# Tuning a minibinder against adenine glycosylase

A tryptophan sits in one of the helices that form this site on adenine glycosylase from Coriobacteriia, sharing the surface with leucines, alanines and several arginines.

Target sequence, possibly a single domain: QGLGYNRRALALKRTADTCAAEGAGRLPETYEGMLALPGIGPATAAGVVAFAYQRPAVYLETNVRSVFLHELFPEEEAVSDKVLLPLVEAAAFHPAAAADPRRWYYGLLDYGAHLKATVPNPSRRSAGHSRQSAFEGSRRQKRAWITRRVLAAPEGVSRAAVLADLNAAELASGRPEVDPPLFDSIVADLLTEGFFREENDTLTP

Starting 80-residue minibinder: DILEAMAEAVRRYRGGAMSPKEQRRFERIVALFKEDLADILDEAREDYMATDDPEERERIVDRAKIRIILLLLKFNMMLR

Backbone model:
């Protein structure tokens, strides 16, 4: 596992190293300079900059895309690269990522492979299919989810709708439906703590 | 820059430049951020303690770092 990502990154590094050895002093080290070379597309240019030249770059490929979709857009059916690219850039240029761009992208490739290995098969998560044994979300995770759902509905959302949406997300992830007493206790805590309000079974921010 | 929204909101909060409604929304978003951050750290600690393999531990730490940076992006998007 992870060997394919290491091979791809290593191949890009070897390509840049070979070009530098054969044409030393003329090989550009910037994304724009690399992109200007004949036969070099955006993915190769970004990959060479990040993996061979150890410079921040906007490198978007299948596993990087998977990480960003999982973390930022878990509920969305489709998210274009036009939406993802500015986010990939903002992350890659954050000081903690930019300090070691090669390690940053190795980590993303590895995490993407990890997600692929652990994400339930979509056909098995459709209605009526058996559930896989899944990591059961913590009370803290469910609490955060409920709070986000209500905050996204400034006009209000019914308690029943929040539970239904939570259960749909749990089932889509291969986890069992939330125990209604657990859900009620979480909502009660959030109401007491002032995260949102309830009138006539409608939760409002 | 996408990451500027949180910094701007913190400056306005500290400076008393938020309306009561804005202040309540900001405080709730910060509370949610803290909850999500705690989840990332708890999961990473559990995974880290479950293995003695130095390479796997390094992957666990790298994943947590990625998740935290992406969490910052997520909450910057919520703050407009």
């Amino acid at each position: 596992q992870g060997l394919g990502y290491n091979r791809r990154a290593l191949a890009l590094k070897r390509t840049a190293d070979t070009c530098a050895a054969e044409g030393a002093g003329r090989l550009p080290e910037t994304y724009e300079g690399m992109l200007a070379l004949p036969g070099i597309g955006p993915a190769t240019a970004a990959g060479v900059v990040a993996f061979a030249y150890q410079r921040p770059a906007v490198y978007l490929e299948t596993n990087v895309r998977s990480v960003f979709l999982h973390e930022l857009f878990p509920e969305e059916e489709a998210v274009s690269d036009k939406v993802l690219l500015p986010l990939v850039e903002a992350a890659a240029f954050h000081p903690a990522a930019a300090a070691d761009p090669r390690r940053w992208y190795y980590g993303l490739l590895d995490y993407g492979a990890h997600l692929k290995a652990t994400v339930p098969n979509p056909s098995r998560r459709s209605a009526g299919h058996s559930r896989q044994s899944a990591f059961e979300g913590s009370r803290r995770q469910k609490r955060a989810w409920i709070t986000r759902r209500v905050l996204a509905a400034p006009e209000g959302v019914s308690r029943a709708a929040v539970l239904a949406d939570l259960n749909a997300a749990e089932l889509a992830s291969g986890r069992p439906e939330v125990d209604p007493p657990l859900f009620d206790s979480i909502v009660a805590d959030l109401l007491t703590e002032g995260f949102f309000r309830e009138e006539n079974d409608t939760l409002t921010p | 820059d996408i990451l500027e929204a949180m910094a701007e909101a913190v400056r306005r909060y500290r400076g008393g430049a938020m309306s009561p409604k804005e202040q309540r929304r900001f405080e709730r978003i910060v509370a949610l951020f803290k909850e999500d951050l705690a989840d990332i750290l708890d999961e990473a600690r559990e995974d880290y303690m479950a293995t003695d393999d130095p390479e796997e531990r390094e992957r666990i730490v790298d994943r947590a770092k990625i998740r935290i940076i992406l969490l910052l992006l997520k909450f910057n998007m919520m703050l407009r």

Every structure here is computed, and every outcome comes from comparing predicted interfaces rather than from measurement. Each trial alters the incumbent, the best design so far.

## Leu32Phe + Ala38Gly + Leu73Met

Is Leu32Phe + Ala38Gly + Leu73Met a predicted gain, loss or wash?

A loss. Phe32 adds target Thr147 to its neighbours and Met73 adds target Ala90, but Gly38 gives up a faint contact with target Arg140, and binder Leu3 leaves target His94. Touching new residues does not guarantee improvement.

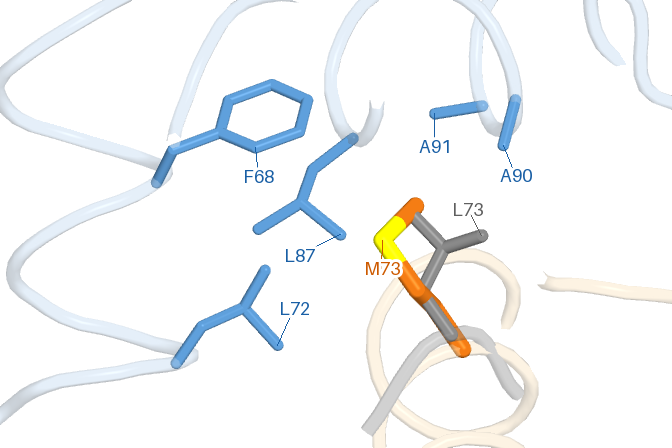
Leu73Met, with the old side chain gray, the new one orange and target residues, including Leu87, Ala90 and Ala91, blue. Here and below, any dashes link polar atoms that lie close in one sampled model; the text goes by what most predictions agree on, which may be fewer bonds.

## Ile2Gln + Arg63Leu + Leu70Trp

What does Ile2Gln + Arg63Leu + Leu70Trp do to predicted affinity?

It lowers it sharply, leaving no reliable placement. In the incumbent, Ile2 rests on target Pro86, Leu87 and Ala90, Arg63 pairs with target Asp110, and Leu70 meets target Phe68 and Glu71. Added polarity, a lost charge or excess bulk could each be responsible.

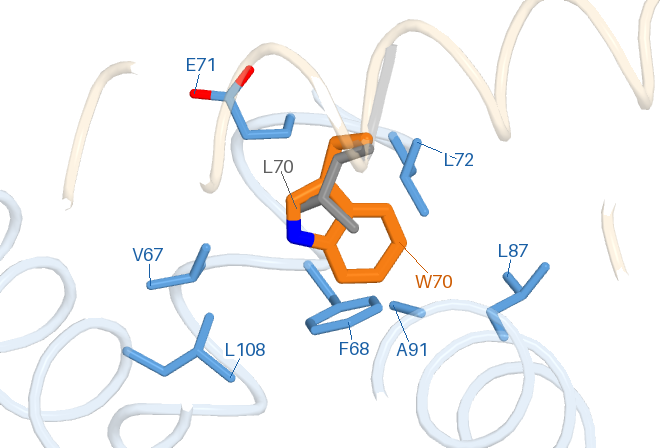
Leu70Trp laid onto the earlier pose, near target Phe68, Glu71 and Leu108.

## Lys21Ala + Arg28Ala + Met49Ala

Does Lys21Ala + Arg28Ala + Met49Ala compromise predicted binding?

No, it improves it, and all three changes carry forward. Ala28 still touches target Leu151 and Phe195 but lacks arginine's hydrogen bonds to the target backbone, while binder Glu27 now reaches Phe195. Positions 21 and 49 make no lasting contact before or after. These contacts do not clearly explain the gain.

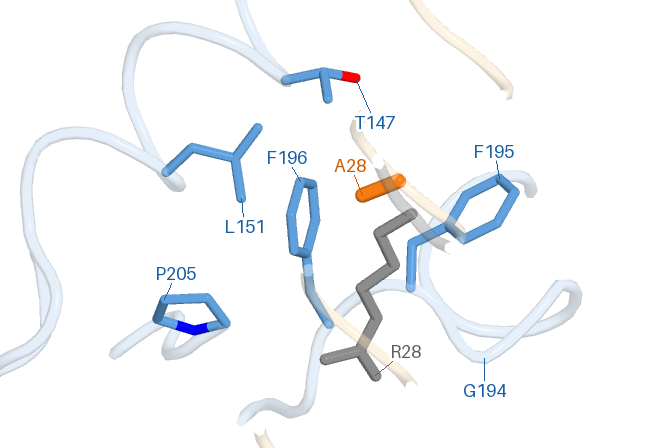
Arg28Ala beside target Leu151, Gly194 and Phe195.

## Asp47Tyr + Arg67Gly

Would Asp47Tyr + Arg67Gly make the binder better?

Probably not; it is predicted to be worse. Tyr47 settles against target Arg131, but Gly67 loses a salt bridge to target Glu71 and contact with Tyr111. Glycine may also loosen the binder's third helix, though this trial isolates neither change.

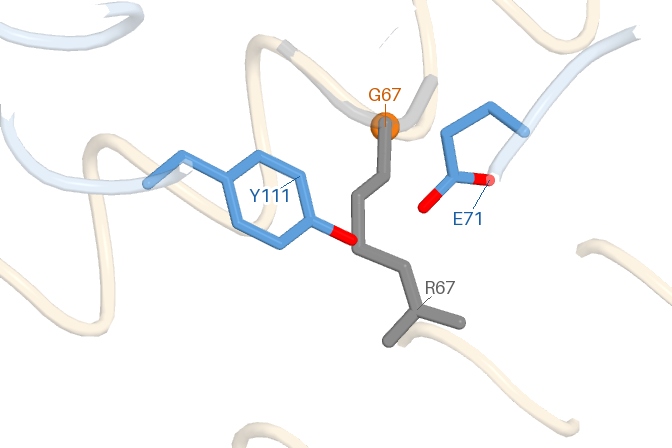
Arg67Gly with target Glu71 and Tyr111.

## Arg59Leu + Leu73Glu

What consequence does Arg59Leu + Leu73Glu have for binding?

Predicted binding becomes much weaker, and the pose uncertain. Arg59 lies against target Asp110 in the incumbent, and Leu73 against target Ala90 and Ala91. The changes plausibly remove a helpful positive charge and press a negative one into a nonpolar patch.

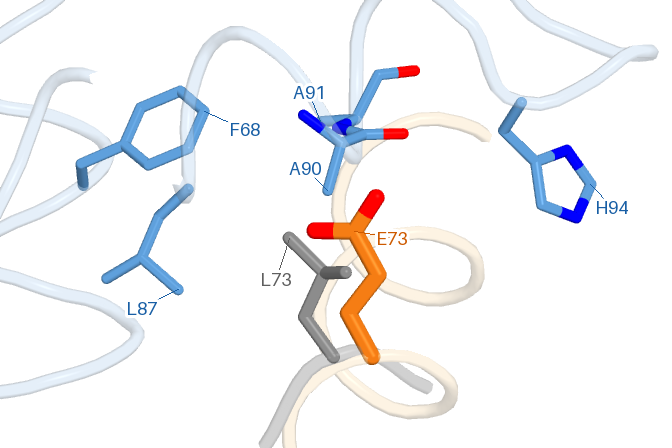
Leu73Glu laid onto the earlier pose, near target Leu87, Ala90 and Ala91.

## Glu27Arg + Leu72Glu

Is Glu27Arg + Leu72Glu a predicted gain, loss or wash?

A gain, and both changes join the incumbent. Arg27 keeps contact with target Phe195 and adds a hydrogen bond to the Gly194 backbone. Glu72 hydrogen-bonds to target His94, which leucine only grazed, and binder Leu3 returns to that histidine. Either new bond may contribute.

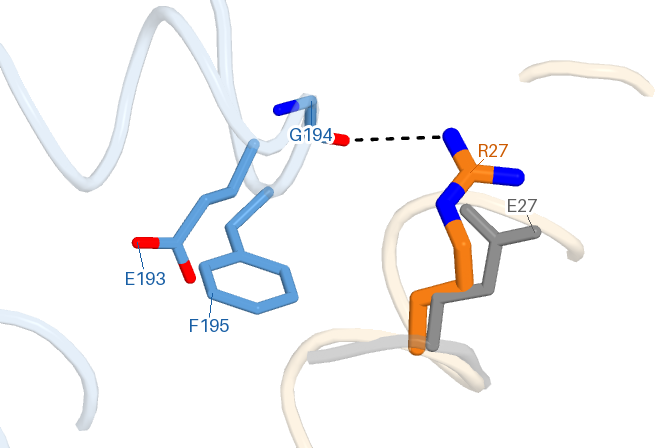
Glu27Arg beside target Glu193, Gly194 and Phe195.

## Leu3Thr + Glu72Ser

What does Leu3Thr + Glu72Ser do to predicted affinity?

It lowers it. Both shorter side chains lose target His94: Thr3 merely brushes target Ala90, and Ser72 has no stable partner. Together with the previous trial, this suggests that engaging His94 helps.

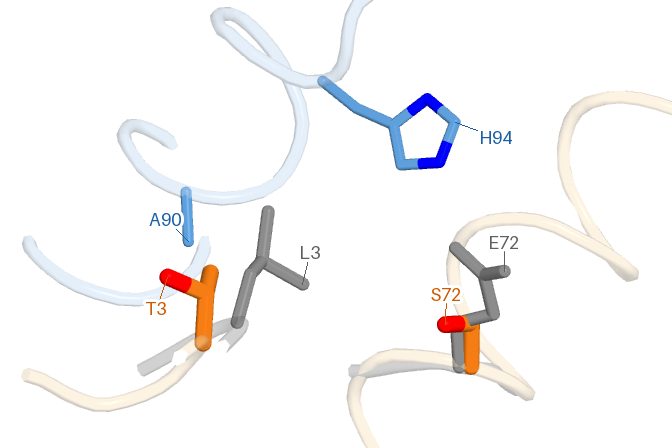
Leu3Thr + Glu72Ser with target Ala90 and His94.

## Lys65Ser

Does Lys65Ser compromise predicted binding?

No, it roughly matches the incumbent, which stays. Neither lysine nor serine holds a consistent target contact here, so there is probably little to lose in this pose.

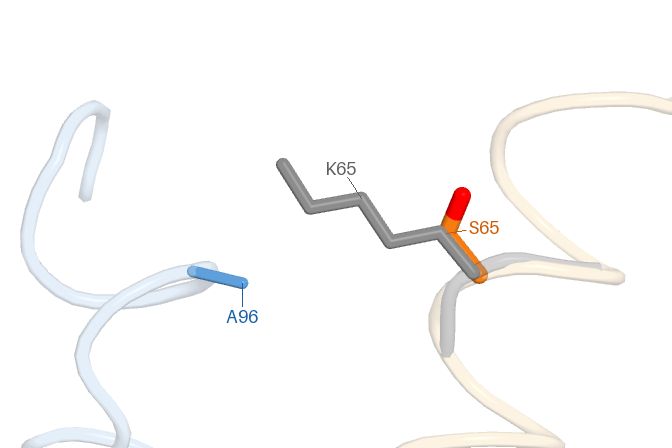
Lys65Ser near target Ala96.

## Ile69Val

Would Ile69Val make the binder better?

Probably not; the prediction is about the same, so isoleucine stays. Valine is one carbon smaller but still branched and nonpolar, and it meets the same target residues, Ala91, His94 and Trp104.

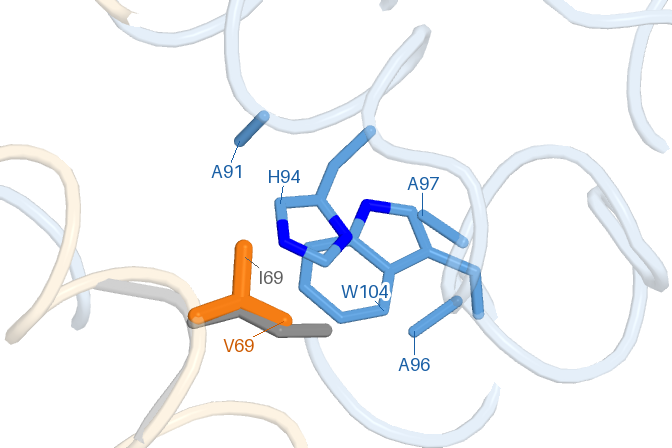
Ile69Val among target Ala91, His94 and Trp104.

## Asp42Met

What consequence does Asp42Met have for binding?

Essentially none is predicted, and aspartate stays. Met42 trades a salt bridge to target Arg140 for glancing contacts with Arg131 and Gln132. Binder Glu35 switches from target Arg143 to Arg140, which may compensate.

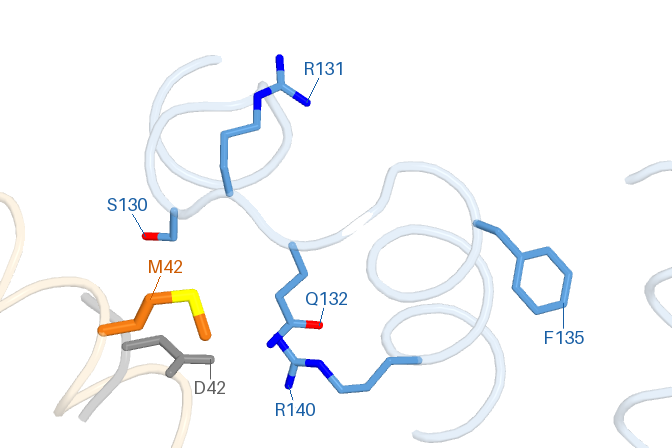
Asp42Met near target Arg131, Gln132 and Arg140.

## Ala38Tyr + Ile66Phe + Lys74Asp

Is Ala38Tyr + Ile66Phe + Lys74Asp a predicted gain, loss or wash?

A large loss, with no dependable pose. The incumbent's Ile66 fits against target Trp104, Gly107 and Leu108, where phenylalanine may be too bulky. However, Tyr38 also adds bulk near target Arg140, and Asp74 replaces a lysine that touches target Leu72, so the cause is unresolved.

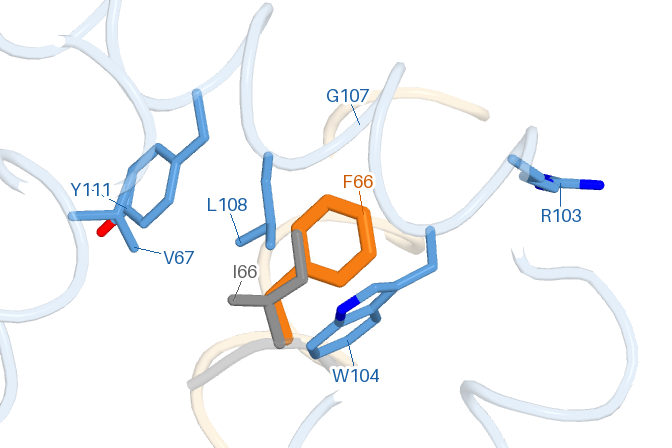
Ile66Phe among target Trp104, Gly107 and Leu108.

## Leu73Thr

What does Leu73Thr do to predicted affinity?

It lowers it. Leucine rests against target Leu87, whereas threonine only skims Leu87, Ala90 and Ala91. This patch seems to prefer leucine's reach and nonpolar shape, consistent with the losing combinations that put methionine or glutamate here.

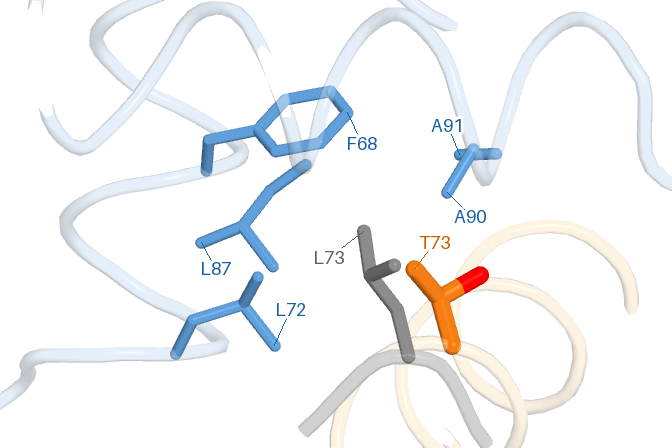
Leu73Thr beside target Leu87, Ala90 and Ala91.

## Leu32Gly

Does Leu32Gly compromise predicted binding?

No, it improves it, and the change is kept. Glycine abandons leucine's contacts with target Ala144, Thr147 and Arg148, and the binder shifts. Its Phe33 now meets Arg148 and its Leu37 meets Ala144 and Arg148, while its Arg27 loses the bond to target Gly194. Removing the side chain may let the helix seat better, an option the earlier phenylalanine would not offer.

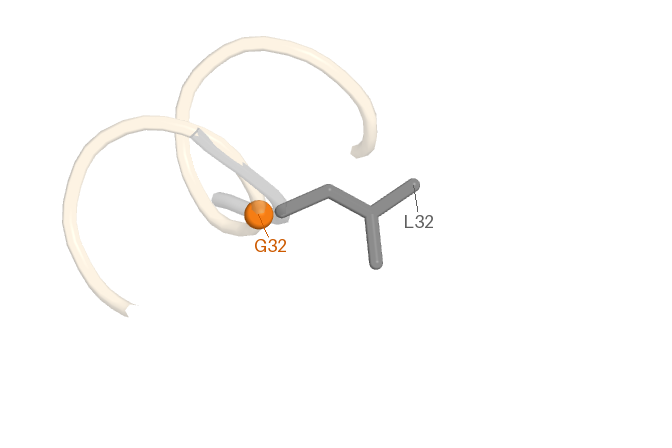
Leu32Gly with the old binder laid onto the new pose and no target residue close enough to draw.

## Arg59Asn + Ile69His

Would Arg59Asn + Ile69His make the binder better?

Probably not; it is predicted to be far worse. Asn59 still touches target Asp110, but without a positive charge. His69 keeps target Trp104 and swaps His94 for Ala96. The pose moves, parting binder Phe33 from target Arg148 and binder Leu37 from target Ala144. Either the missing charge or the more polar ring could be at fault.

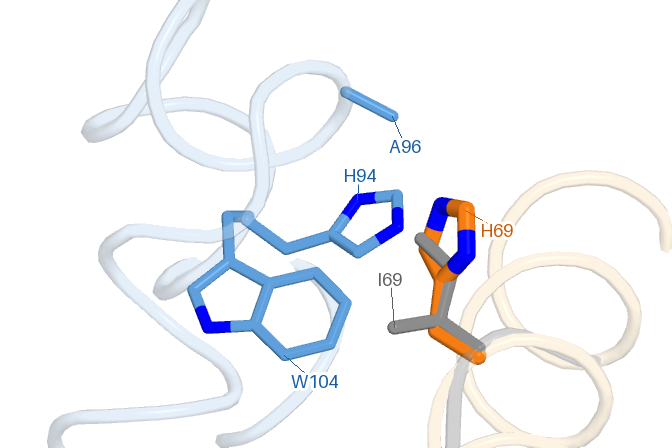
Ile69His with the old binder laid onto the new pose, near target His94, Ala96 and Trp104.

## Asp39Lys + Ile68Val

What consequence does Asp39Lys + Ile68Val have for binding?

Predicted binding becomes weaker. Lys39 loses the salt bridge to target Arg140, Val68 no longer reaches target Leu151, and the pose shifts. Charge reversal beside an arginine is a plausible cost, but so is the lost nonpolar contact.

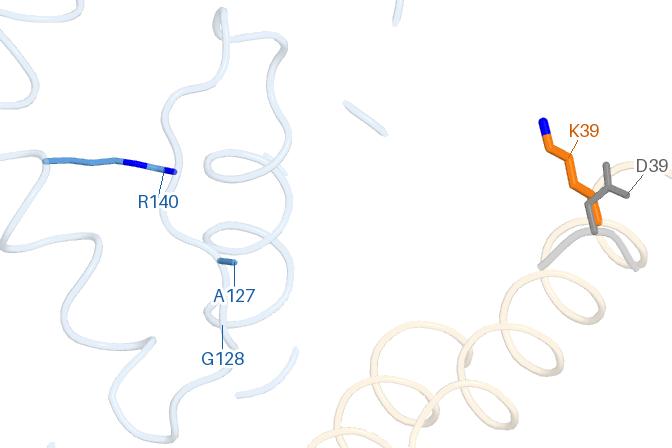
Asp39Lys near target Ala127, Gly128 and Arg140.

## What does this target want from a binder?

The best design carries Lys21Ala + Glu27Arg + Arg28Ala + Leu32Gly + Met49Ala + Leu72Glu. It is predicted to be far better than the start, with a confidently modelled interface.

Final sequence: DILEAMAEAVRRYRGGAMSPAEQRRFRAIVAGFKEDLADILDEAREDYAATDDPEERERIVDRAKIRIILLELKFNMMLR

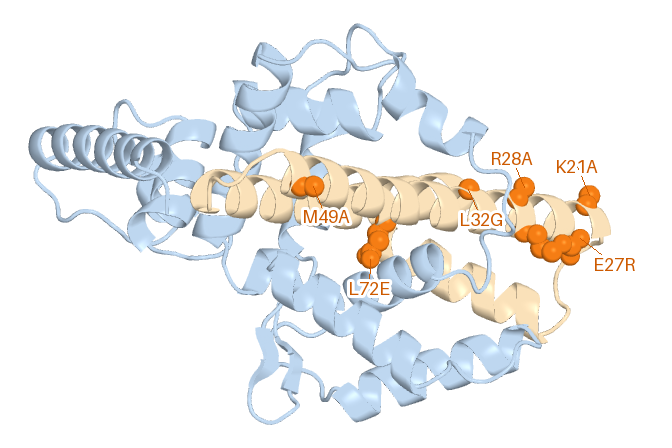
The final complex, with the target pale blue, the binder pale orange and side chains that differ from the start as orange spheres.

The predictions favor a third helix with medium-sized nonpolar side chains: Ile66 and Ile69 against target Trp104, Leu70 against target Phe68, and Leu73 against target Leu87. Valine is tolerated at 69. Around this core they favor complementary polar groups, with Arg59 and Arg63 at target Asp110, Arg67 at target Glu71, and Glu72 at target His94 and Arg148.

On the second helix, they favor glycine at 32, with Phe33 and Leu37 against target Arg148, and an acidic residue at 39 facing target Arg140.

They disfavor threonine at binder position 73. On evidence from combined changes only, they also argue against large aromatics at 66 and 70, histidine at 69, glutamate at 73, lysine at 39, shorter side chains at 3 and 72, and removing the arginines at 59, 63 and 67.